Mutations at the interface of a nanobody and a Tautonia glutaredoxin

The surface that the nanobody covered on its target, a glutaredoxin from Tautonia, consisted of exposed beta strands, their adjoining loops and one side of a helix. It mixed hydrophobic side chains with acidic and basic ones. All structures described here, and every gain, loss or absence of change in affinity, were computed estimates rather than measurements.

Target sequence: MRLPLLSRLLAPRARADHLVVTVYSRAECSCCDRARAVIEPRRLRHGFRVEVVDVDADPALAEAYGGLVPVVSVDGKVRFRGEVDPALLDRLLEAEADRKTHIQASS

Starting nanobody: QLQLVESGGGLVQAGGSMRLSCAASRNFHIPLGGWHRQAPGKQRELVAKISHSATFAADSVKGRFTISRDNTKNTVYLQMNSLKVEDTAVYYCAAYDGFEFDAYWGQGTQVTVSS

The two are predicted to dock like this:
Amino acid sequence: MRLPLLSRLLAPRARADHLVVTVYSRAECSCCDRARAVIEPRRLRHGFRVEVVDVDADPALAEAYGGLVPVVSVDGKVRFRGEVDPALLDRLLEAEADRKTHIQASS
Amino acid sequence: QLQLVESGGGLVQAGGSMRLSCAASRNFHIPLGGWHRQAPGKQRELVAKISHSATFAADSVKGRFTISRDNTKNTVYLQMNSLKVEDTAVYYCAAYDGFEFDAYWGQGTQVTVSS
């Protein structure tokens, strides 16, 4: 079922300013650059923070992520490797915006 | 299995300061760490969280509490200044290891702020 175009224009913005998106990257990494290019418009739209972490600056990060960059996590949980699917990122950000408006007990 | 151990809680007078520590049980780089609290009769709430460089604090503690980390000790800290009676709660450390969707939790440490 499709929403009417006017209804989409009036829908509340999905804000996610409580999130930190971390891009594990290294110097001269075109795939990392492409991942960041997918993320940046979403940052502007949803308000989350982006931190870019050079895995080569920390031996523990190089061991954990160095062969896998780009690795993209959302609040510490790895969600993408290699590239960022824009549709999957959009769905994730919408779900996290909804979670912000509900109290959720962790266990 | 990762274990988190909180320390530093206790009794403090209003206006005072206290520092909580959360040490991980193994040499483990924490992508995201945090502190939550639960006052009697209330739900557990986020107090602050820290990634590699970004920090967040709940509005109720912003400007008073500072979260930090020392990766060489696998430890996350919560510096609590200008404490108020309403900050009285059990404080829980939480951490994500990047692969599990649920956080690991510590056992909790009591913070009691007297007027």

Numbering runs sequentially along each chain and follows no antibody scheme. Most starting contacts came from the binder's second complementarity-determining region (CDR2), with CDR1 and CDR3 in support. Each mutant was made from the baseline, the best design at that point, and compared with it.

The first mutant changed leucine 32 to arginine, lysine 49 to arginine and phenylalanine 101 to histidine, and was expected to reduce affinity greatly. Binder Leu32 had rested against target Asp75 and Gly76, while binder Lys49 formed a salt bridge with that aspartate. No reliable binding mode emerged, perhaps because two bulky, positive arginines could not share the space around one carboxylate.

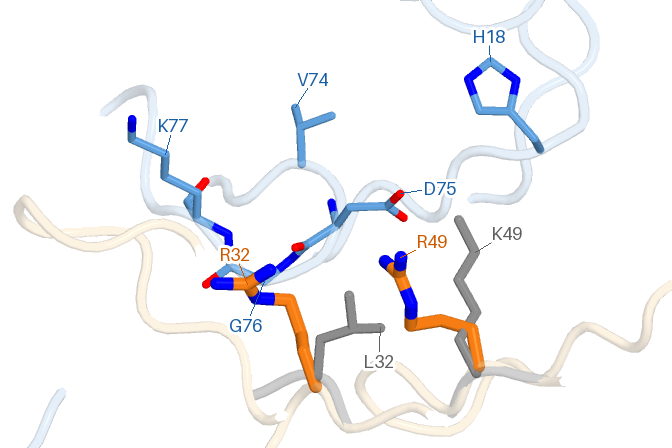
Arginines at binder positions 32 and 49 on the baseline pose near target His18 and Asp75, with old side chains gray, new ones orange and target residues blue. Each close-up shows one of several predicted models, with close polar atoms joined by dashes; the text counts only contacts that most of the models share.

A large reduction in affinity was also expected from serine 51 to glutamate with phenylalanine 101 to tryptophan. Binder Ser51 had hydrogen-bonded to target Glu51, so the mutation would bring two negative charges together. Repulsion may explain why the complex became uncertain, although the larger ring beside target Lys77 could have contributed.

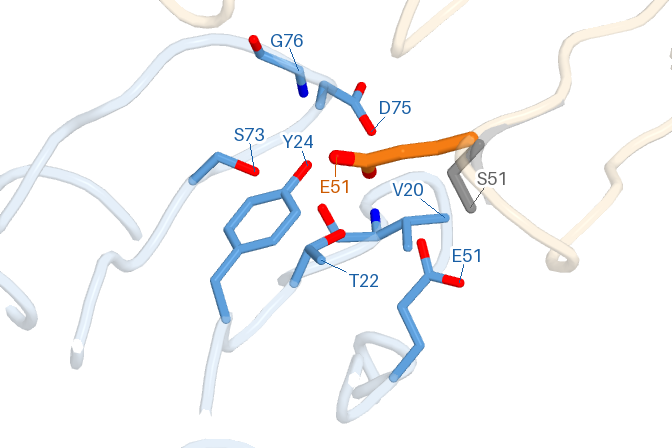
Serine 51 to glutamate on the baseline pose, near target Thr22, Tyr24 and Glu51.

Changing alanine 54 to isoleucine and glycine 98 to glutamine was expected to enhance affinity, and this mutant became the baseline. Whereas alanine had touched only target Val20, isoleucine also reached target Arg49, Val50 and Glu51, plausibly burying more of the strand surface. Binder Gln98 exchanged the glycine's backbone hydrogen bond to target Val78 for packing and a hydrogen bond with target Tyr65. Either mutation, or both, could have supplied the gain.

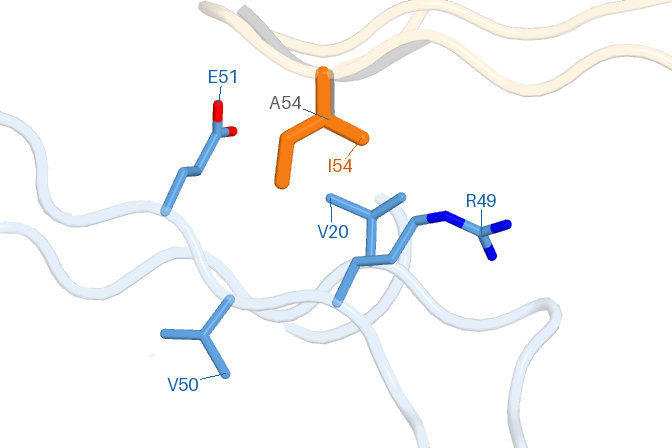
Alanine 54 to isoleucine beside target Val20, Arg49, Val50 and Glu51.

Proline 31 to glutamate, leucine 32 to tyrosine and isoleucine 54 to leucine were together expected to reduce affinity sharply. Binder Leu32 had lain against target Asp75, where a larger ring and a neighbouring acid might fit poorly. At position 54, leucine moved the side-chain branch outward and may have loosened the packing. The new contacts could not be assigned.

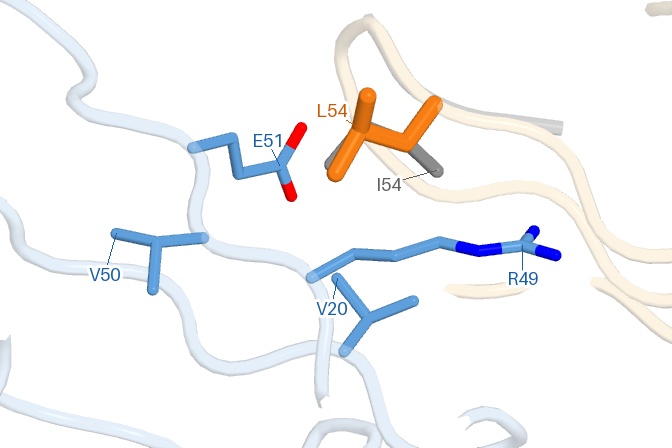
Isoleucine 54 to leucine with target Val20 and Arg49 to Glu51.

The combination of serine 53 to phenylalanine, threonine 55 to isoleucine and phenylalanine 101 to leucine was expected to reduce affinity severely. Binder Ser53 had held target Glu51 through both backbone and side chain, whereas binder Thr55 only grazed target Arg49. Replacing the serine hydroxyl with a bulky ring was a plausible reason that no dependable complex was found.

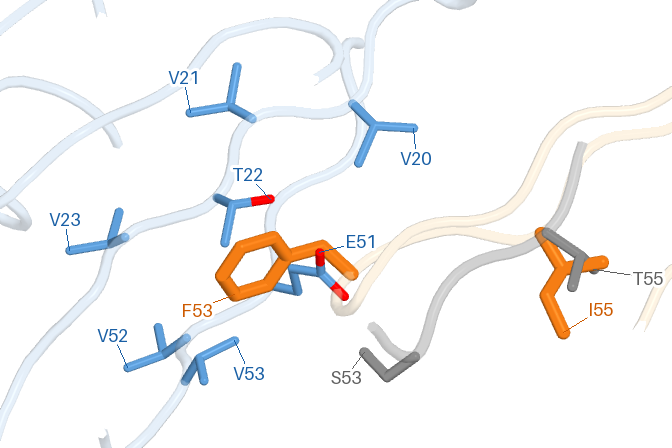
Serine 53 to phenylalanine and threonine 55 to isoleucine on the baseline pose, near target Val20 and Glu51.

Isoleucine 30 to leucine with phenylalanine 56 to aspartate was expected to leave affinity about the same, and was not retained. Binder residue 30 made no lasting contact in either form. The aspartate gave up the ring's packing against target His18 but formed a salt bridge with target Arg49, which also gained a hydrogen bond to the backbone of binder Thr55. Binder Gln98 lost its hydrogen bond to target Tyr65, so gains and losses may have cancelled.

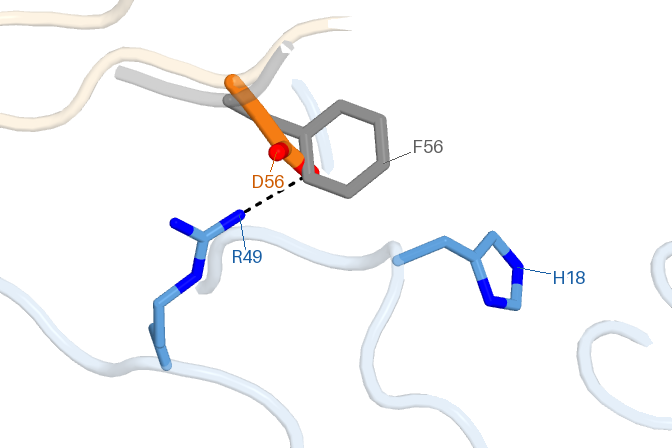
Phenylalanine 56 to aspartate beside target His18 and Arg49.

Reduced affinity was expected for serine 53 to arginine paired with isoleucine 54 to leucine. The arginine kept the backbone hydrogen bond to target Glu51 but lost the side-chain one, and made no salt bridge despite its complementary charge. The leucine still touched target Arg49 and Glu51 but no longer Val20 or Val50. Close fit seemed to matter more here than charge.

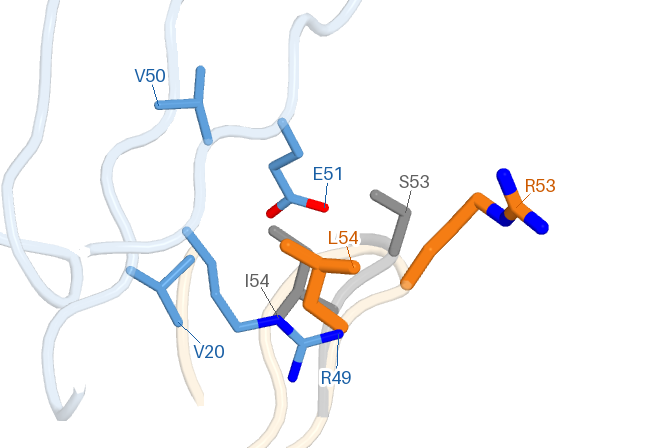
Serine 53 to arginine and isoleucine 54 to leucine beside target Val20 and Arg49 to Glu51.

Mutating histidine 52 to phenylalanine and phenylalanine 101 to isoleucine was expected to reduce affinity greatly. Binder His52 had nestled among target Tyr24, Glu51, Val53 and Leu61, hydrogen-bonding to the tyrosine. Phenylalanine offered a ring without the nitrogens needed for that bond, which may be why the binder could not be placed with confidence.

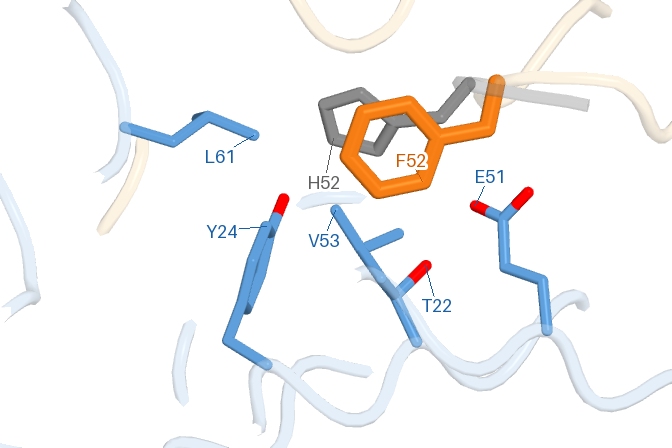
Histidine 52 to phenylalanine on the baseline pose, among target Tyr24, Glu51, Val53 and Leu61.

With leucine 32 to arginine, glutamine 98 to glycine and glutamate 100 to glutamine, expected affinity was much reduced. Binder Glu100 had lacked a stable partner, so the likelier causes were the loss of the glutamine against target Tyr65 and of the leucine against target Asp75. No trustworthy structure showed whether arginine could pair with that aspartate.

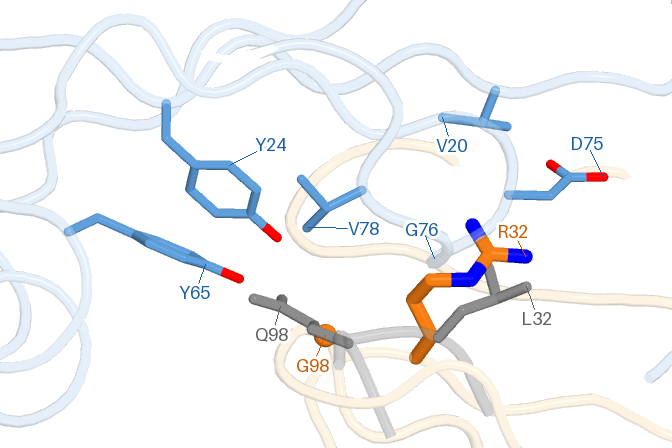
Glutamine 98 to glycine and leucine 32 to arginine, with target Tyr65, Asp75 and Val78.

Lysine 49 to proline, serine 53 to valine and phenylalanine 101 to methionine were expected to reduce affinity steeply, and left the binding mode unresolved. Proline could reproduce neither the lysine's salt bridge to target Asp75 nor its hydrogen bond to the backbone of target His18, and valine had no hydroxyl for target Glu51. Two polar anchors were probably weakened at once.

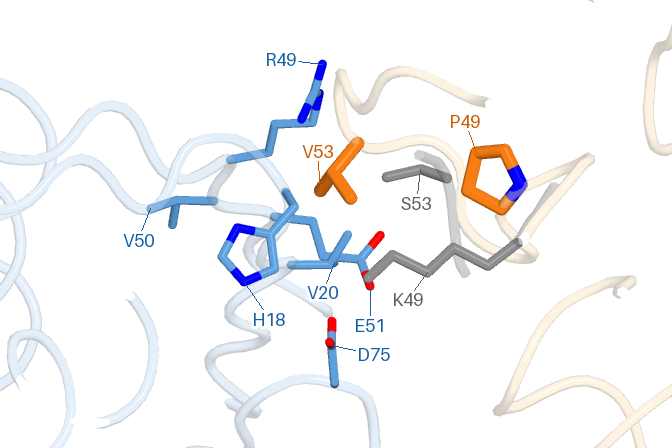
Lysine 49 to proline and serine 53 to valine on the baseline pose, near target His18, Glu51 and Asp75.

A large reduction in affinity was predicted for serine 53 to threonine, isoleucine 54 to glycine and glutamine 98 to asparagine. Glycine removed the side chain covering target Val20 and Val50, threonine added a methyl group near target Glu51, and asparagine shortened the reach toward target Tyr65. Any of these might have mattered, and the modelled complex was too uncertain to distinguish them.

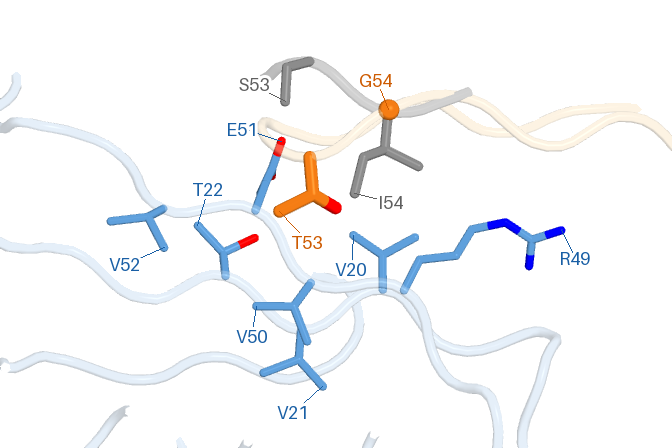
Serine 53 to threonine and isoleucine 54 to glycine on the baseline pose, near target Val20, Val50 and Glu51.

Proline 31 to isoleucine, phenylalanine 56 to tyrosine and phenylalanine 101 to glutamate were expected to enhance affinity greatly, and all three entered the baseline. Isoleucine packed against target Gly76, which proline had only brushed. Tyrosine preserved the ring contacts with target His18 and Arg49. Glutamate scarcely touched target Lys77, the phenylalanine's former partner, so no salt bridge explained the gain, although longer-range attraction remained possible.

Elsewhere, binder Tyr96 gained contact with target Asp75, and binder Gln98 settled against target Ala64, now bonding to target Tyr65 through backbone. The benefit may have come partly from this adjustment of CDR3, and could not be assigned to one mutation.

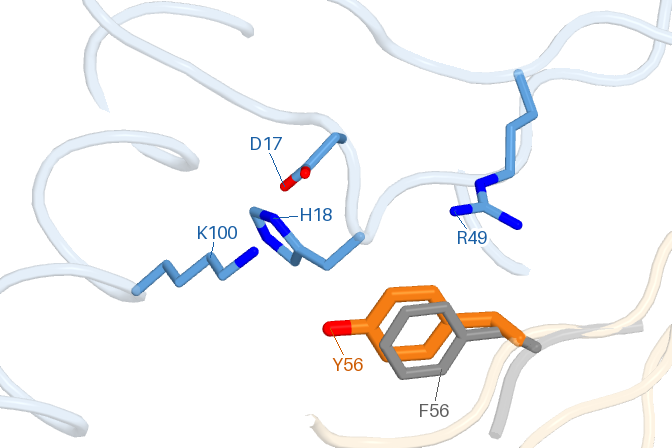
Phenylalanine 56 to tyrosine with target Asp17, His18, Arg49 and Lys100.

The mutant carrying histidine 29 to valine and lysine 49 to asparagine was expected to reduce affinity. Valine touched target Leu61 in place of Ala60, remaining on the helix. The short, neutral asparagine lost the lysine's links to target His18 and Asp75, and binder Tyr96 also left that aspartate. A new contact between binder Leu32 and target Gly76 apparently did not compensate.

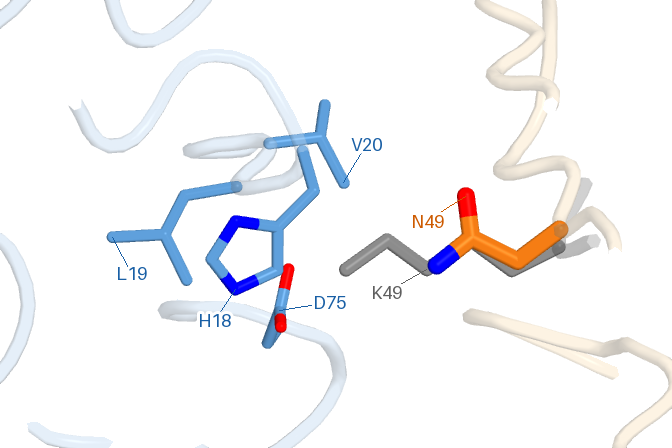
Lysine 49 to asparagine near target His18 and Asp75.

Expected affinity was sharply reduced by isoleucine 31 to valine, isoleucine 54 to leucine and tyrosine 56 to glycine. These mutations trimmed the side chain at target Gly76, reshaped the one over target Val20 and removed the ring against target His18 and Arg49. A cumulative loss of packing could explain the lack of a well-defined complex.

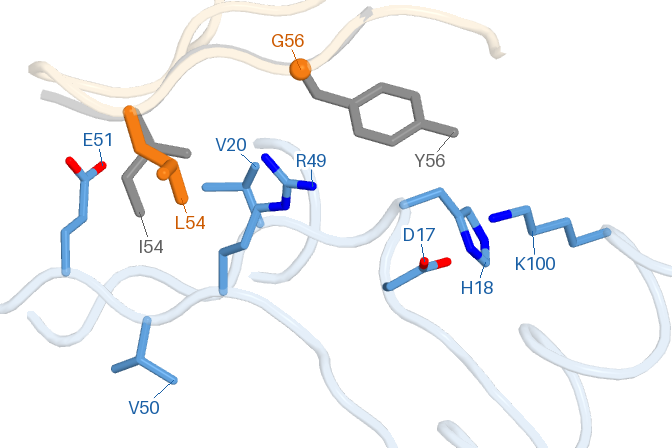
Isoleucine 54 to leucine and tyrosine 56 to glycine on the baseline pose, near target His18, Val20 and Arg49.

Changing lysine 49 to arginine, histidine 52 to asparagine and tyrosine 56 to threonine was expected to reduce affinity greatly, with no reliable placement of the binder. Arginine kept the charge but perhaps not the geometry that bridged target His18 and Asp75. Asparagine and threonine could still form hydrogen bonds, but lacked the rings that had lain against target Tyr24 and His18, respectively.

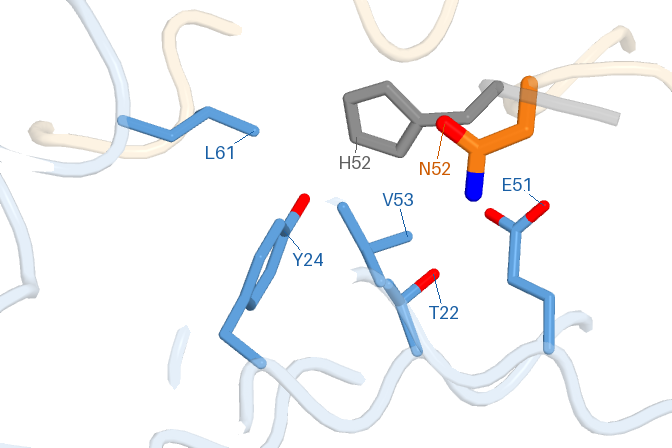
Histidine 52 to asparagine on the baseline pose, near target Tyr24, Glu51 and Leu61.

Histidine 52 to leucine with glutamate 101 to aspartate was likewise expected to reduce affinity severely. The new contacts were uncertain, but binder Glu101 had hardly engaged target Lys77 and its charge was conserved. Suspicion therefore fell on the leucine, which offered neither a flat ring nor a hydrogen-bonding partner for target Tyr24.

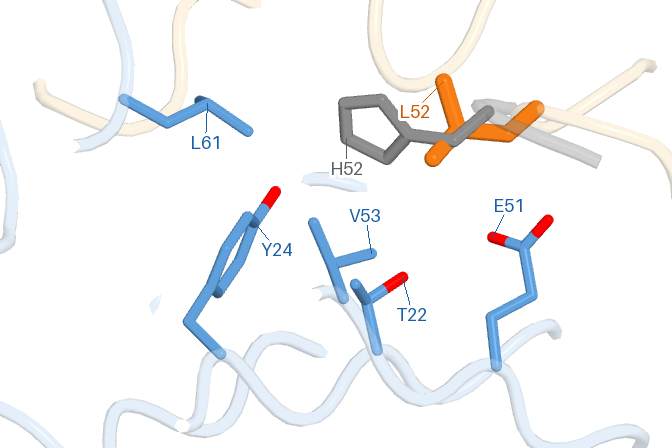
Histidine 52 to leucine among target Tyr24, Glu51, Val53 and Leu61.

For serine 51 to tyrosine, tyrosine 56 to glutamine and phenylalanine 99 to glutamine, the expected reduction in affinity was large. Tyrosine probably carried its hydroxyl too far out to replace the serine's bond to target Glu51, while the glutamines removed aromatic packing against target His18, Arg49 and Ala64. No convincing arrangement of the two proteins remained.

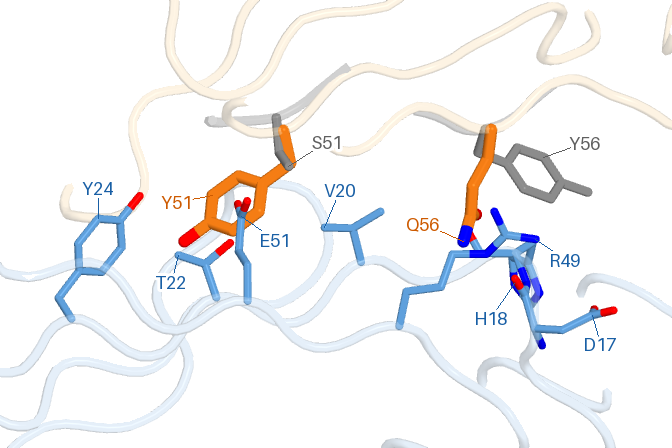
Serine 51 to tyrosine and tyrosine 56 to glutamine on the baseline pose, near target His18, Arg49 and Glu51.

Affinity was expected to stay essentially unchanged after tyrosine 96 to arginine and aspartate 102 to glycine, and the baseline was kept. Arginine retained the tyrosine's contact with target Gly76 but traded target Asp75 and Lys77 for Ser107. Glycine abolished a salt bridge to target Lys77, and binder Ile31 lost its packing against target Gly76. A new hydrogen bond from binder His29 to target Asp58 may have offset these losses.

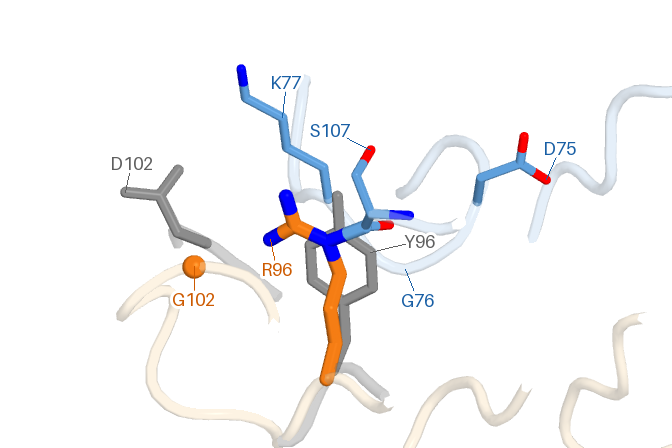
Tyrosine 96 to arginine and aspartate 102 to glycine with target Asp75, Gly76, Lys77 and Ser107.

Serine 51 to lysine, serine 53 to histidine and isoleucine 54 to histidine were expected to reduce affinity greatly. Both hydroxyls that had held target Glu51 were removed, along with the aliphatic cover of target Val20. Lysine could in principle pair with the glutamate, but three larger side chains probably crowded the strand, and no credible complex was obtained.

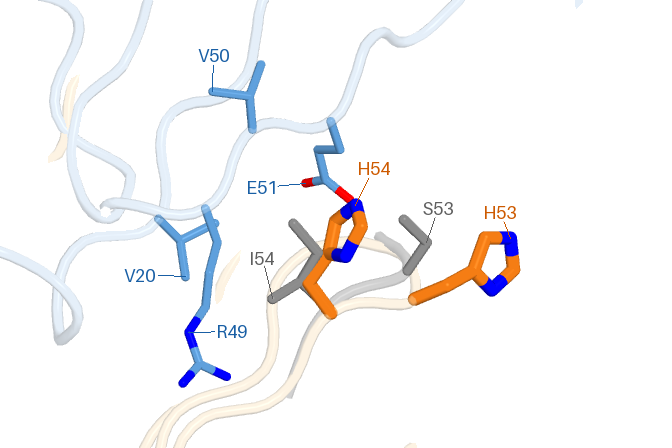
Histidines at binder positions 53 and 54 on the baseline pose, near target Val20 and Arg49 to Glu51.

The best design thus carried Ile31, Ile54, Tyr56, Gln98 and Glu101. Together these mutations were expected to enhance affinity greatly over the starting nanobody, and the interface was predicted with confidence.

Final nanobody: QLQLVESGGGLVQAGGSMRLSCAASRNFHIILGGWHRQAPGKQRELVAKISHSITYAADSVKGRFTISRDNTKNTVYLQMNSLKVEDTAVYYCAAYDQFEEDAYWGQGTQVTVSS

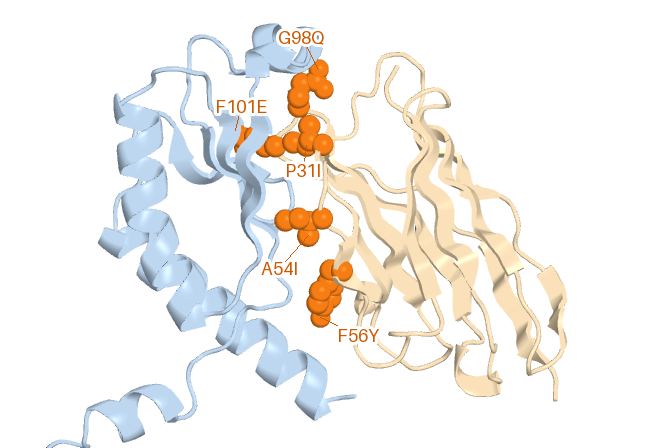
The final complex, with the target pale blue, the binder pale orange and side chains that differ from the start as orange spheres.

The predictions favoured a closely fitted CDR2 in the binder: Lys49 bridging target His18 and Asp75, small hydroxyl side chains at 51 and 53 for target Glu51, and His52 both packing and hydrogen-bonding with target Tyr24. Every mutant that altered one of these four was expected to reduce affinity, although none was changed alone. Around this core, the models preferred isoleucine at 54 over target Val20 and Val50, isoleucine at 31 against target Gly76, tyrosine at 56 beside target His18 and Arg49, and glutamine at 98 on the target helix.

The binder's contacts with target Lys77, from positions 96, 101 and 102, appeared more adaptable, and position 56 also accepted an aspartate that paired with target Arg49. The predictions argued against bulk or charge at binder positions 51 and 53, arginine or tyrosine in place of Leu32, and any assumption that leucine could stand in for Ile54, or arginine for Lys49.